# Mutating a helical minibinder against a DUF1214 domain-containing protein

The binder covers a broad face of this DUF1214 domain-containing protein, running from helices near the N-terminus, across strands, to a helix and loop near the C-terminus. The surface mixes aromatic and aliphatic side chains with scattered charges.

Target sequence: MDLYARERWFYQATLCSKRMFARNAGPGSIYMMSVKDNKGAFLNGSVNYKLNIPGPVPAGQFWSMTVYDVRNRSEVVTDQNKASLSSLNEKFQTNSDGSIDLYVGPDAPKGFEKQWIKTRPNEGWFTYFRIYGIKEDAVNGKWKLNDFEKL

Starting binder, 94 residues: SVWDKAMDFLSELNSIMKDLVMLIFSAESIEEVEDLKKKAKKLFDKLKKDYKKFNKKNLPNEKKLFEDFIEVVDGVHKQLLNLMKLKIKVLKKQ

Folding the sequences together gives this model.
């Protein structure tokens, strides 16, 4: 067991969360972290995952997902040069039920390269999912952020 | 490991957050939201109490880390209270 990797993970996730909530004390946004998949396993950069985002997301402005690397105390850095997916910057393929599948892992699913974030093999990661500007009339719907599932 | 257990506390915090967000969106009355306020307080108070015991036993020299984690739990709780205020505002217009 790599004790230093887990220690850095907890410190980094805690520090990241502290800074985020200190800067965003106002009532307009929601930030939700993911550190484990739907089976309770820690998120692993060597594994490909899917995240199903139920639609519509209750964002009056936009939503985003950012992937953070345990190693660097910052957003993940790979040859993809991309750590975030955003409803402002991306046109995502939608499922027939209105949901969106986002992908995180070493490989992109064919045809979904624009809704995929590459990860470093053998590195832990975590995400923040951010909803900006919660719509008043959208809070009457049933919505929940799902867990990552292993592909 | 001690650090796996620490990460489990963080994971539980996030699970509570995700579940409460869904419950707040699904609430159909102000009374339901007031009940969710009570539920949230109980869940976060328990999580902080359990983490305090864990930290005292396993990480007694990590005072800054303890304070930081408690601050994060309080931040999540405040975020949910803000969402519940918005939900009550919407329910009053109906």
């Amino acid at each position: 067991m790599d004790l230093y990797a887990r220690e850095r993970w907890f410190y980094q996730a805690t520090l990241c969360s502290k800074r985020m909530f200190a800067r965003n004390a106002g009532p307009g946004s929601i930030y939700m972290m993911s550190v484990k998949d739907n089976k309770g396993a820690f998120l692993n950069g060597s594994v490909n995952y899917k995240l199903n985002i139920p639609g519509p997301v209750p964002a009056g402005q936009f939503w985003s997902m950012t992937v953070y690397d345990v190693r660097n105390r910052s957003e993940v850095v790979t040859d993809q040069n991309k750590a975030s997916l955003s409803s402002l910057n991306e046109k995502f393929q939608t499922n027939s039920d209105g949901s969106i599948d986002l992908y995180v892992g070493p490989d992109a699913p064919k045809g979904f390269e624009k809704q995929w974030i590459k990860t470093r093999p053998n590195e832990g990661w975590f995400t923040y999912f951010r909803i900006y500007g919660i719509k008043e009339d959208a809070v009457n719907g049933k919505w929940k952020l799902n867990d990552f599932e292993k592909l | 490991s001690v650090w796996d257990k620490a990460m489990d506390f963080l994971s539980e915090l996030n699970s509570i957050m995700k579940d409460l967000v869904m419950l707040i969106f699904s609430a159909e009355s102000i009374e339901e939201v007031e009940d969710l306020k009570k539920k949230a307080k109980k869940l976060f108070d328990k999580l902080k109490k359990d983490y305090k015991k864990f930290n005292k036993k396993n990480l007694p020299n990590e005072k800054k880390l303890f304070e930081d984690f408690i601050e994060v739990v309080d931040g999540v709780h405040k975020q949910l209270l803000n969402l519940m205020k918005l939900k009550i505002k919407v329910l009053k217009k109906q």

Every structure and outcome here is computed, reflecting predicted interface quality without experimental support. Each step mutates the parent sequence, the best binder so far, and is compared with it. Mutations always refer to the binder.

## Step 1: V21M/G75F

Problem: What does V21M/G75F do to helices 1 and 3?

Solution: The predicted effect is strongly negative. In the parent, V21 rests against target I30 and G75 grazes target F21. Both replacements are larger, so crowding is plausible, but the mutant has no reliable modelled placement to confirm it.

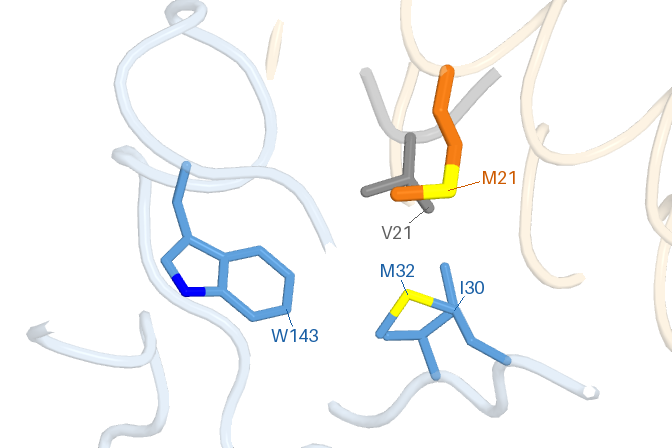
V21M near target I30, M32 and W143, with the old side chain gray, the new orange and target residues blue. Only one of the repeated predictions is pictured each time, with dashes for its possible hydrogen bonds; some don't hold up in repeat predictions, and the text doesn't count them.

## Step 2: N14A/V76G

Problem: How does shrinking side chains in helices 1 and 3 with N14A/V76G fare?

Solution: It outperforms in silico and becomes the parent sequence. A14 keeps the asparagine's contact with target M33. G76 largely gives up the valine's contact with target F21, which binder V72 now meets. Smaller residues may let the helices settle closer, though neither mutation is tested alone.

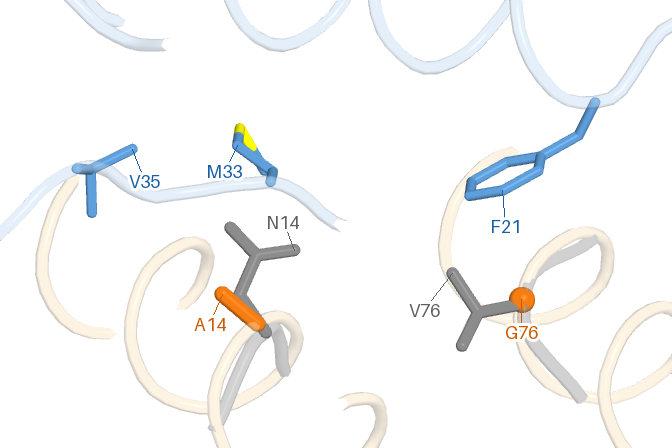
N14A/V76G near target F21, M33 and V35.

## Step 3: D68H/G76E

Problem: What follows from D68H/G76E, both in helix 3?

Solution: The pair underperforms in silico. Binder D68 forms a salt bridge with target K18, which histidine only brushes. E76 brings a charge near target Y31 and Y128 but hardly engages them, so it probably offers no compensation.

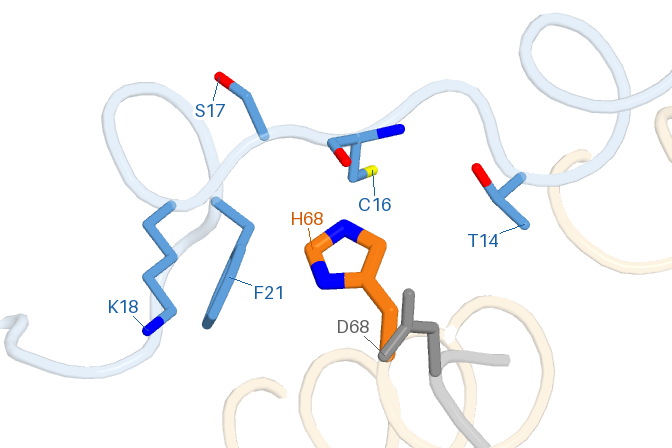
D68H near target T14, S17 and K18.

## Step 4: S11D/V72S/G76V

Problem: How does S11D/V72S/G76V, which restores the original valine at 76, compare?

Solution: It is predicted to be damaging. In helix 1, D11 still touches target K36, and in helix 3, V76 regains target F21. The smaller, polar S72 keeps F21 and reaches target C16, but releases T14, S17 and K18, a possible cost.

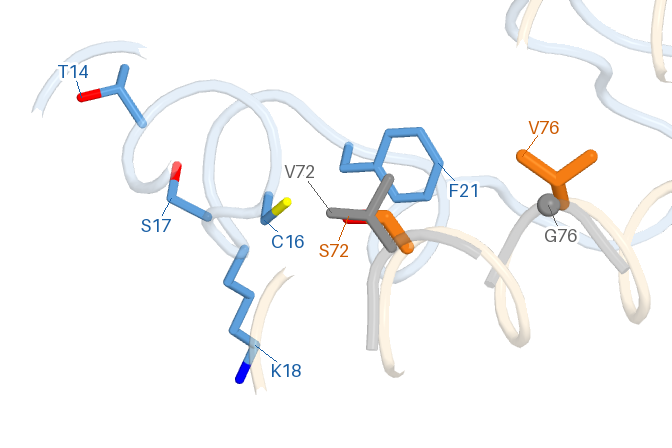
V72S/G76V near target T14, K18 and F21.

## Step 5: K18S/G76K

Problem: What happens when K18S/G76K removes a lysine from helix 1 and adds one to helix 3?

Solution: The mutant underperforms badly in silico, with no dependable docking. The parent's K18 hydrogen-bonds to target S34 and pairs with target D147. Serine cannot replace that charge, and lysine may crowd position 76 beside target F21.

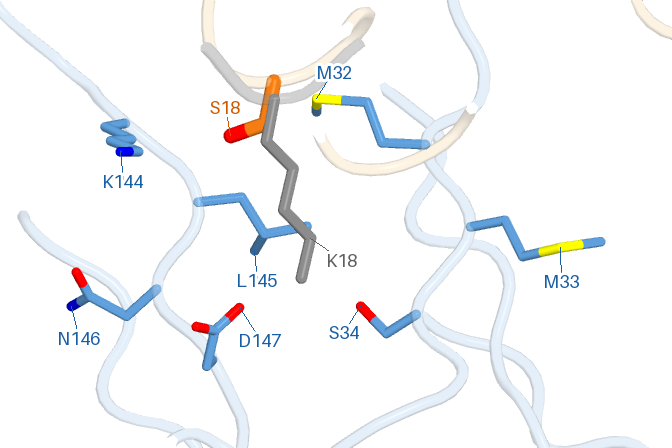
K18S near target S34, L145 and D147.

## Step 6: L10T/Q94T

Problem: What is the effect of L10T/Q94T, in helix 1 and the tail?

Solution: The predicted effect is negative. Binder L10 lies against target F10 and A13, whereas the shorter, more polar threonine meets target M33, and the binder moves. Q94 only skims target N140, so losing that contact seems the lesser change.

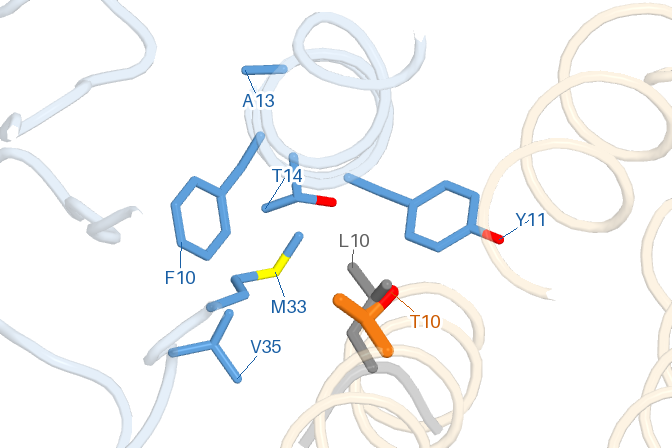
L10T near target F10, A13 and M33.

## Step 7: M7R/S26A/V72A

Problem: How does M7R/S26A/V72A fare across helices 1 and 3?

Solution: It underperforms in silico. Binder M7 nestles among target W9, F10, V35 and F42, a nonpolar patch likely ill-suited to a charge. As the binder repositions, arginine keeps only F42 of these, reaching target V70 and the L43 backbone. A72 retains just target F21, and A26 drops faint loop contacts.

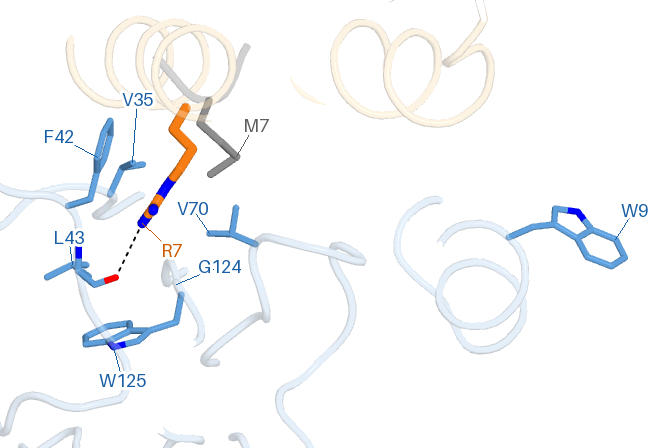
M7R near target W9, V35, F42 and L43.

## Step 8: D4L/V21L/M22Y

Problem: What does D4L/V21L/M22Y do along helix 1?

Solution: The combination is predicted to be damaging. Uncharged L4 cannot keep the aspartate's salt bridge with target R6. L21 trades target I30 for W143, and Y22 adds target K142. The binder shifts, and its W3 and A6 leave target F10, perhaps outweighing those gains.

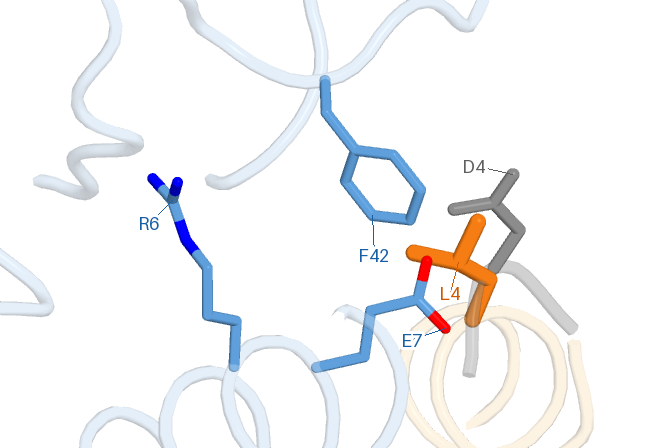
D4L near target R6, E7 and F42.

## Step 9: S11W/F25I/V72L

Problem: How do the hydrophobic replacements S11W/F25I/V72L compare?

Solution: They underperform by a wide margin in silico. Binder F25 sits among target P58, I134, V139 and W143, a pocket that isoleucine seems unable to fill. W11 leaves target K36 for V35, V70 and F126, while L72 loses target T14 and S17.

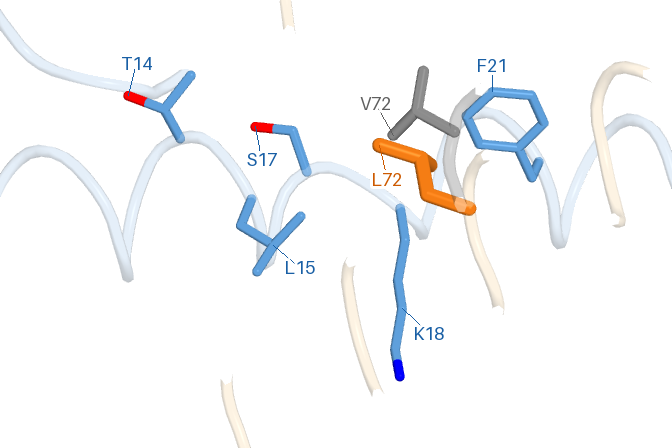
V72L near target T14, S17, K18 and F21.

## Step 10: M7W/K18N/Q79Y

Problem: What comes of M7W/K18N/Q79Y, in helices 1 and 3?

Solution: The predicted effect is sharply negative. W7 exchanges target F10 for A13 and V70. N18 bonds to the target M33 backbone but forfeits S34 and D147. Y79 keeps the backbone hydrogen bond to target Y31 yet loses F21. The new contacts apparently cannot replace the old.

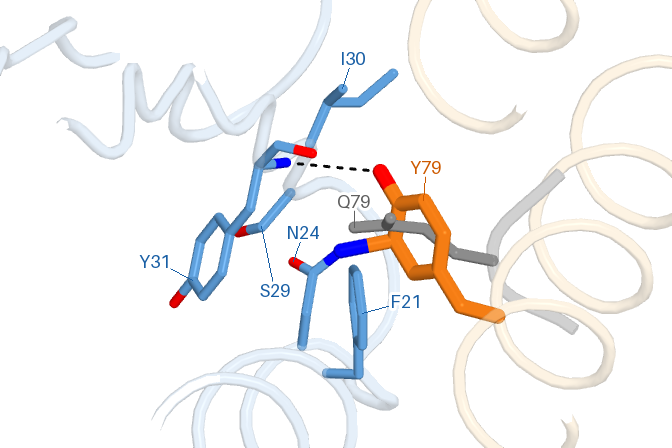
Q79Y near target F21, I30 and Y31.

## Step 11: F25Y/E62D/Q94I

Problem: How does F25Y/E62D/Q94I, in helix 1 and loop regions, fare?

Solution: It is predicted to be very damaging. Y25 gains a backbone hydrogen bond with target G141 but loses I134 and W143, suggesting that its hydroxyl suits this nonpolar pocket poorly. D62 swaps a like-charge approach to target E7 for a hydrogen bond to Y11, and I94 makes no lasting contact.

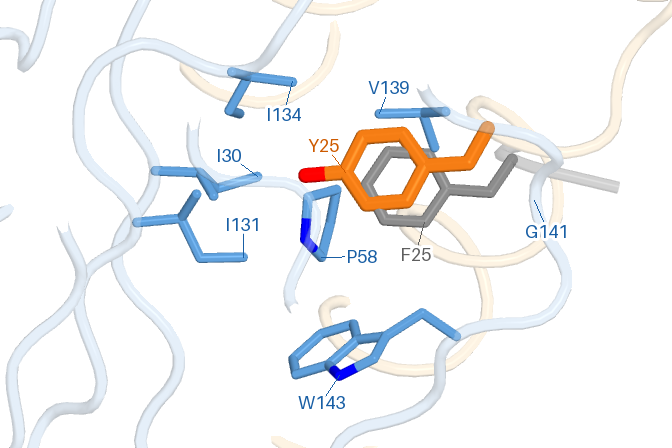
F25Y near target P58, I134, G141 and W143.

## Step 12: L10Q/Q79R

Problem: What does L10Q/Q79R do to helices 1 and 3?

Solution: It underperforms severely in silico, and the binder is displaced. Q10 abandons target F10 and A13 for L15, again hinting that position 10 favors a hydrophobic residue. R79 loses target F21 and I30, and its backbone hydrogen bond switches from target Y31 to S29.

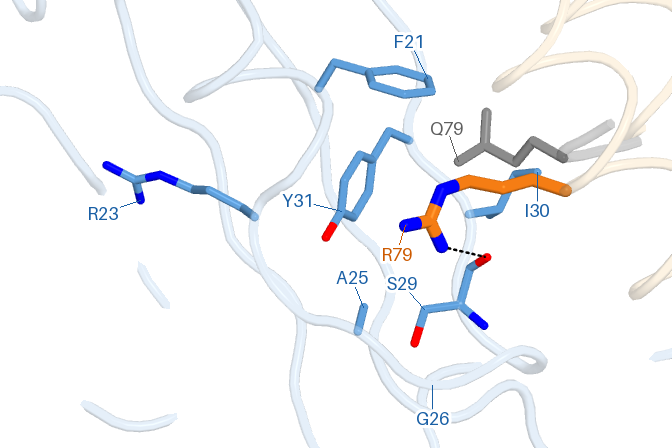
Q79R near target F21, S29, I30 and Y31.

## Step 13: K64Q/K87Y/K89E

Problem: What follows when K64Q/K87Y/K89E replaces lysines along helix 3?

Solution: The predicted effect is strongly negative, and no trustworthy complex emerges. Removing K64 should ease repulsion from target K18. However, binder K87 hydrogen-bonds to target N140 and the V139 backbone, which tyrosine may not reproduce, and E89 could repel target E136.

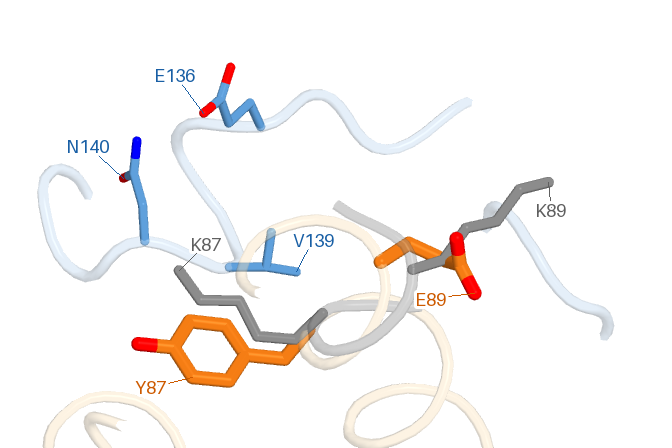
K87Y/K89E near target E136, V139 and N140.

## Step 14: D8E/L13F/M22A

Problem: What does D8E/L13F/M22A do along helix 1?

Solution: It is predicted to be advantageous and becomes the parent sequence. E8 preserves the salt bridge with target K36, and A22 still touches target K144, though binder D19 loses its pairing there. F13 reaches target F21, where leucine had no consistent contact. This aromatic contact may help, but its share is not isolated.

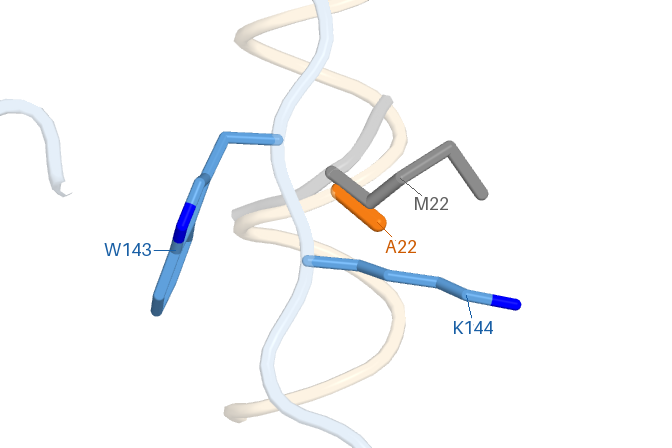
M22A near target W143 and K144.

## Step 15: E71Q/L80F

Problem: How does E71Q/L80F in helix 3 compare?

Solution: It underperforms greatly in silico. Q71 still touches target K18 but lacks the charge for the glutamate's salt bridge. F80 loses the leucine's faint contact with target I30. Binder A6 and L10 also slip off target F10, a distant change these local contacts do not explain.

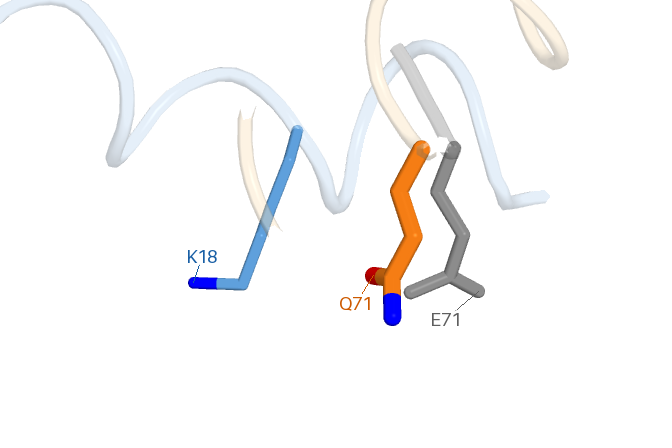
E71Q near target K18.

## Step 16: K18Y/Y51R

Problem: What is the effect of K18Y/Y51R, in helices 1 and 2?

Solution: The pair is predicted to be highly damaging. Y18 keeps the hydrogen bond to target S34 but not the salt bridge with D147. R51 loses the tyrosine's contact with target F10, as do binder W3, A6 and M7 in the altered placement. Either loss could matter.

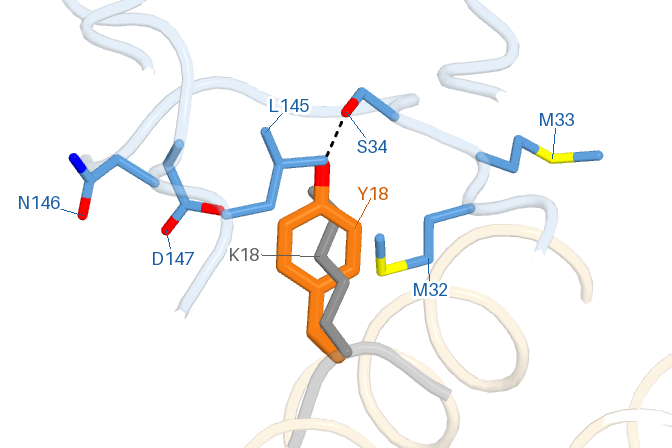
K18Y near target M32, S34, L145 and D147.

## Step 17: V21K/V72I

Problem: How does V21K/V72I fare in helices 1 and 3?

Solution: The predicted effect is heavily negative. K21 gives up the valine's nonpolar contact with target M32 and bonds to the Y31 backbone. I72 keeps target F21 but loses S17 and K18. The binder moves, suggesting little room for longer side chains at one or both sites.

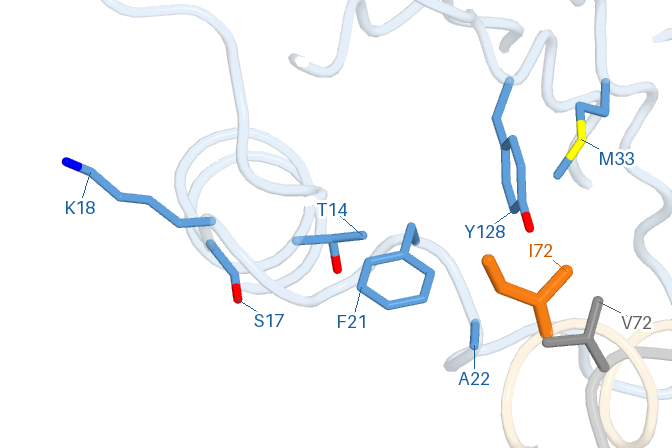
V72I near target S17, K18 and F21.

## Step 18: A14I/G76Y

Problem: What comes of enlarging residues in helices 1 and 3 with A14I/G76Y?

Solution: The mutant underperforms dramatically in silico and cannot be placed reliably. The parent's A14 touches target M33, and G76 lies beside target F21. Added bulk could hold the helices off this surface, consistent with step 2.

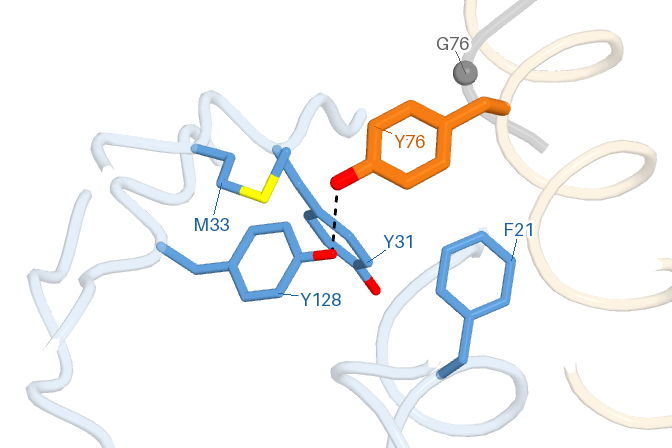
G76Y near target F21, Y31, M33 and Y128.

## The resulting binder

The best design comes from step 14 and carries D8E/L13F/N14A/M22A/V76G. It far outperforms the starting binder in silico, with a confidently predicted interface.

Final sequence: SVWDKAMEFLSEFASIMKDLVALIFSAESIEEVEDLKKKAKKLFDKLKKDYKKFNKKNLPNEKKLFEDFIEVVDGGHKQLLNLMKLKIKVLKKQ

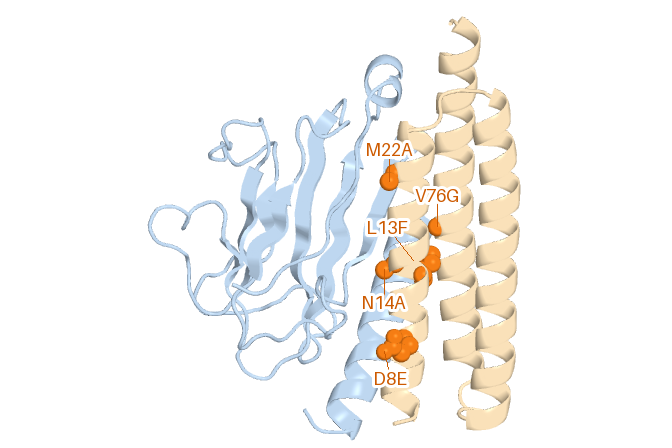
The final complex, with the target pale blue, the binder pale orange and mutated side chains as orange spheres.

## What this target wants

Because the mutations come in groups, single-position preferences are inferences. The predictions favor hydrophobic cover for target F10 from binder W3, M7, L10 and Y51, and phenylalanine at binder position 25 against target P58, I134, V139 and W143. Around the central strands and target F21, they favor small residues at binder positions 14 and 76, valines at 21 and 72, and possibly an aromatic at 13.

They also favor complementary polar groups: binder K18 with target D147, binder D68 and E71 with target K18, and binder acids at 4 and 8 with target R6 and K36. Binder Q79 and K87 supply hydrogen bonds to the target backbone, while binder K89 and K93 pair with target E136.

The predictions disfavor bulk at binder positions 14, 21 and 76, polar replacements at 7, 10 and 25, and removal of the charges at 18, 68 and 71.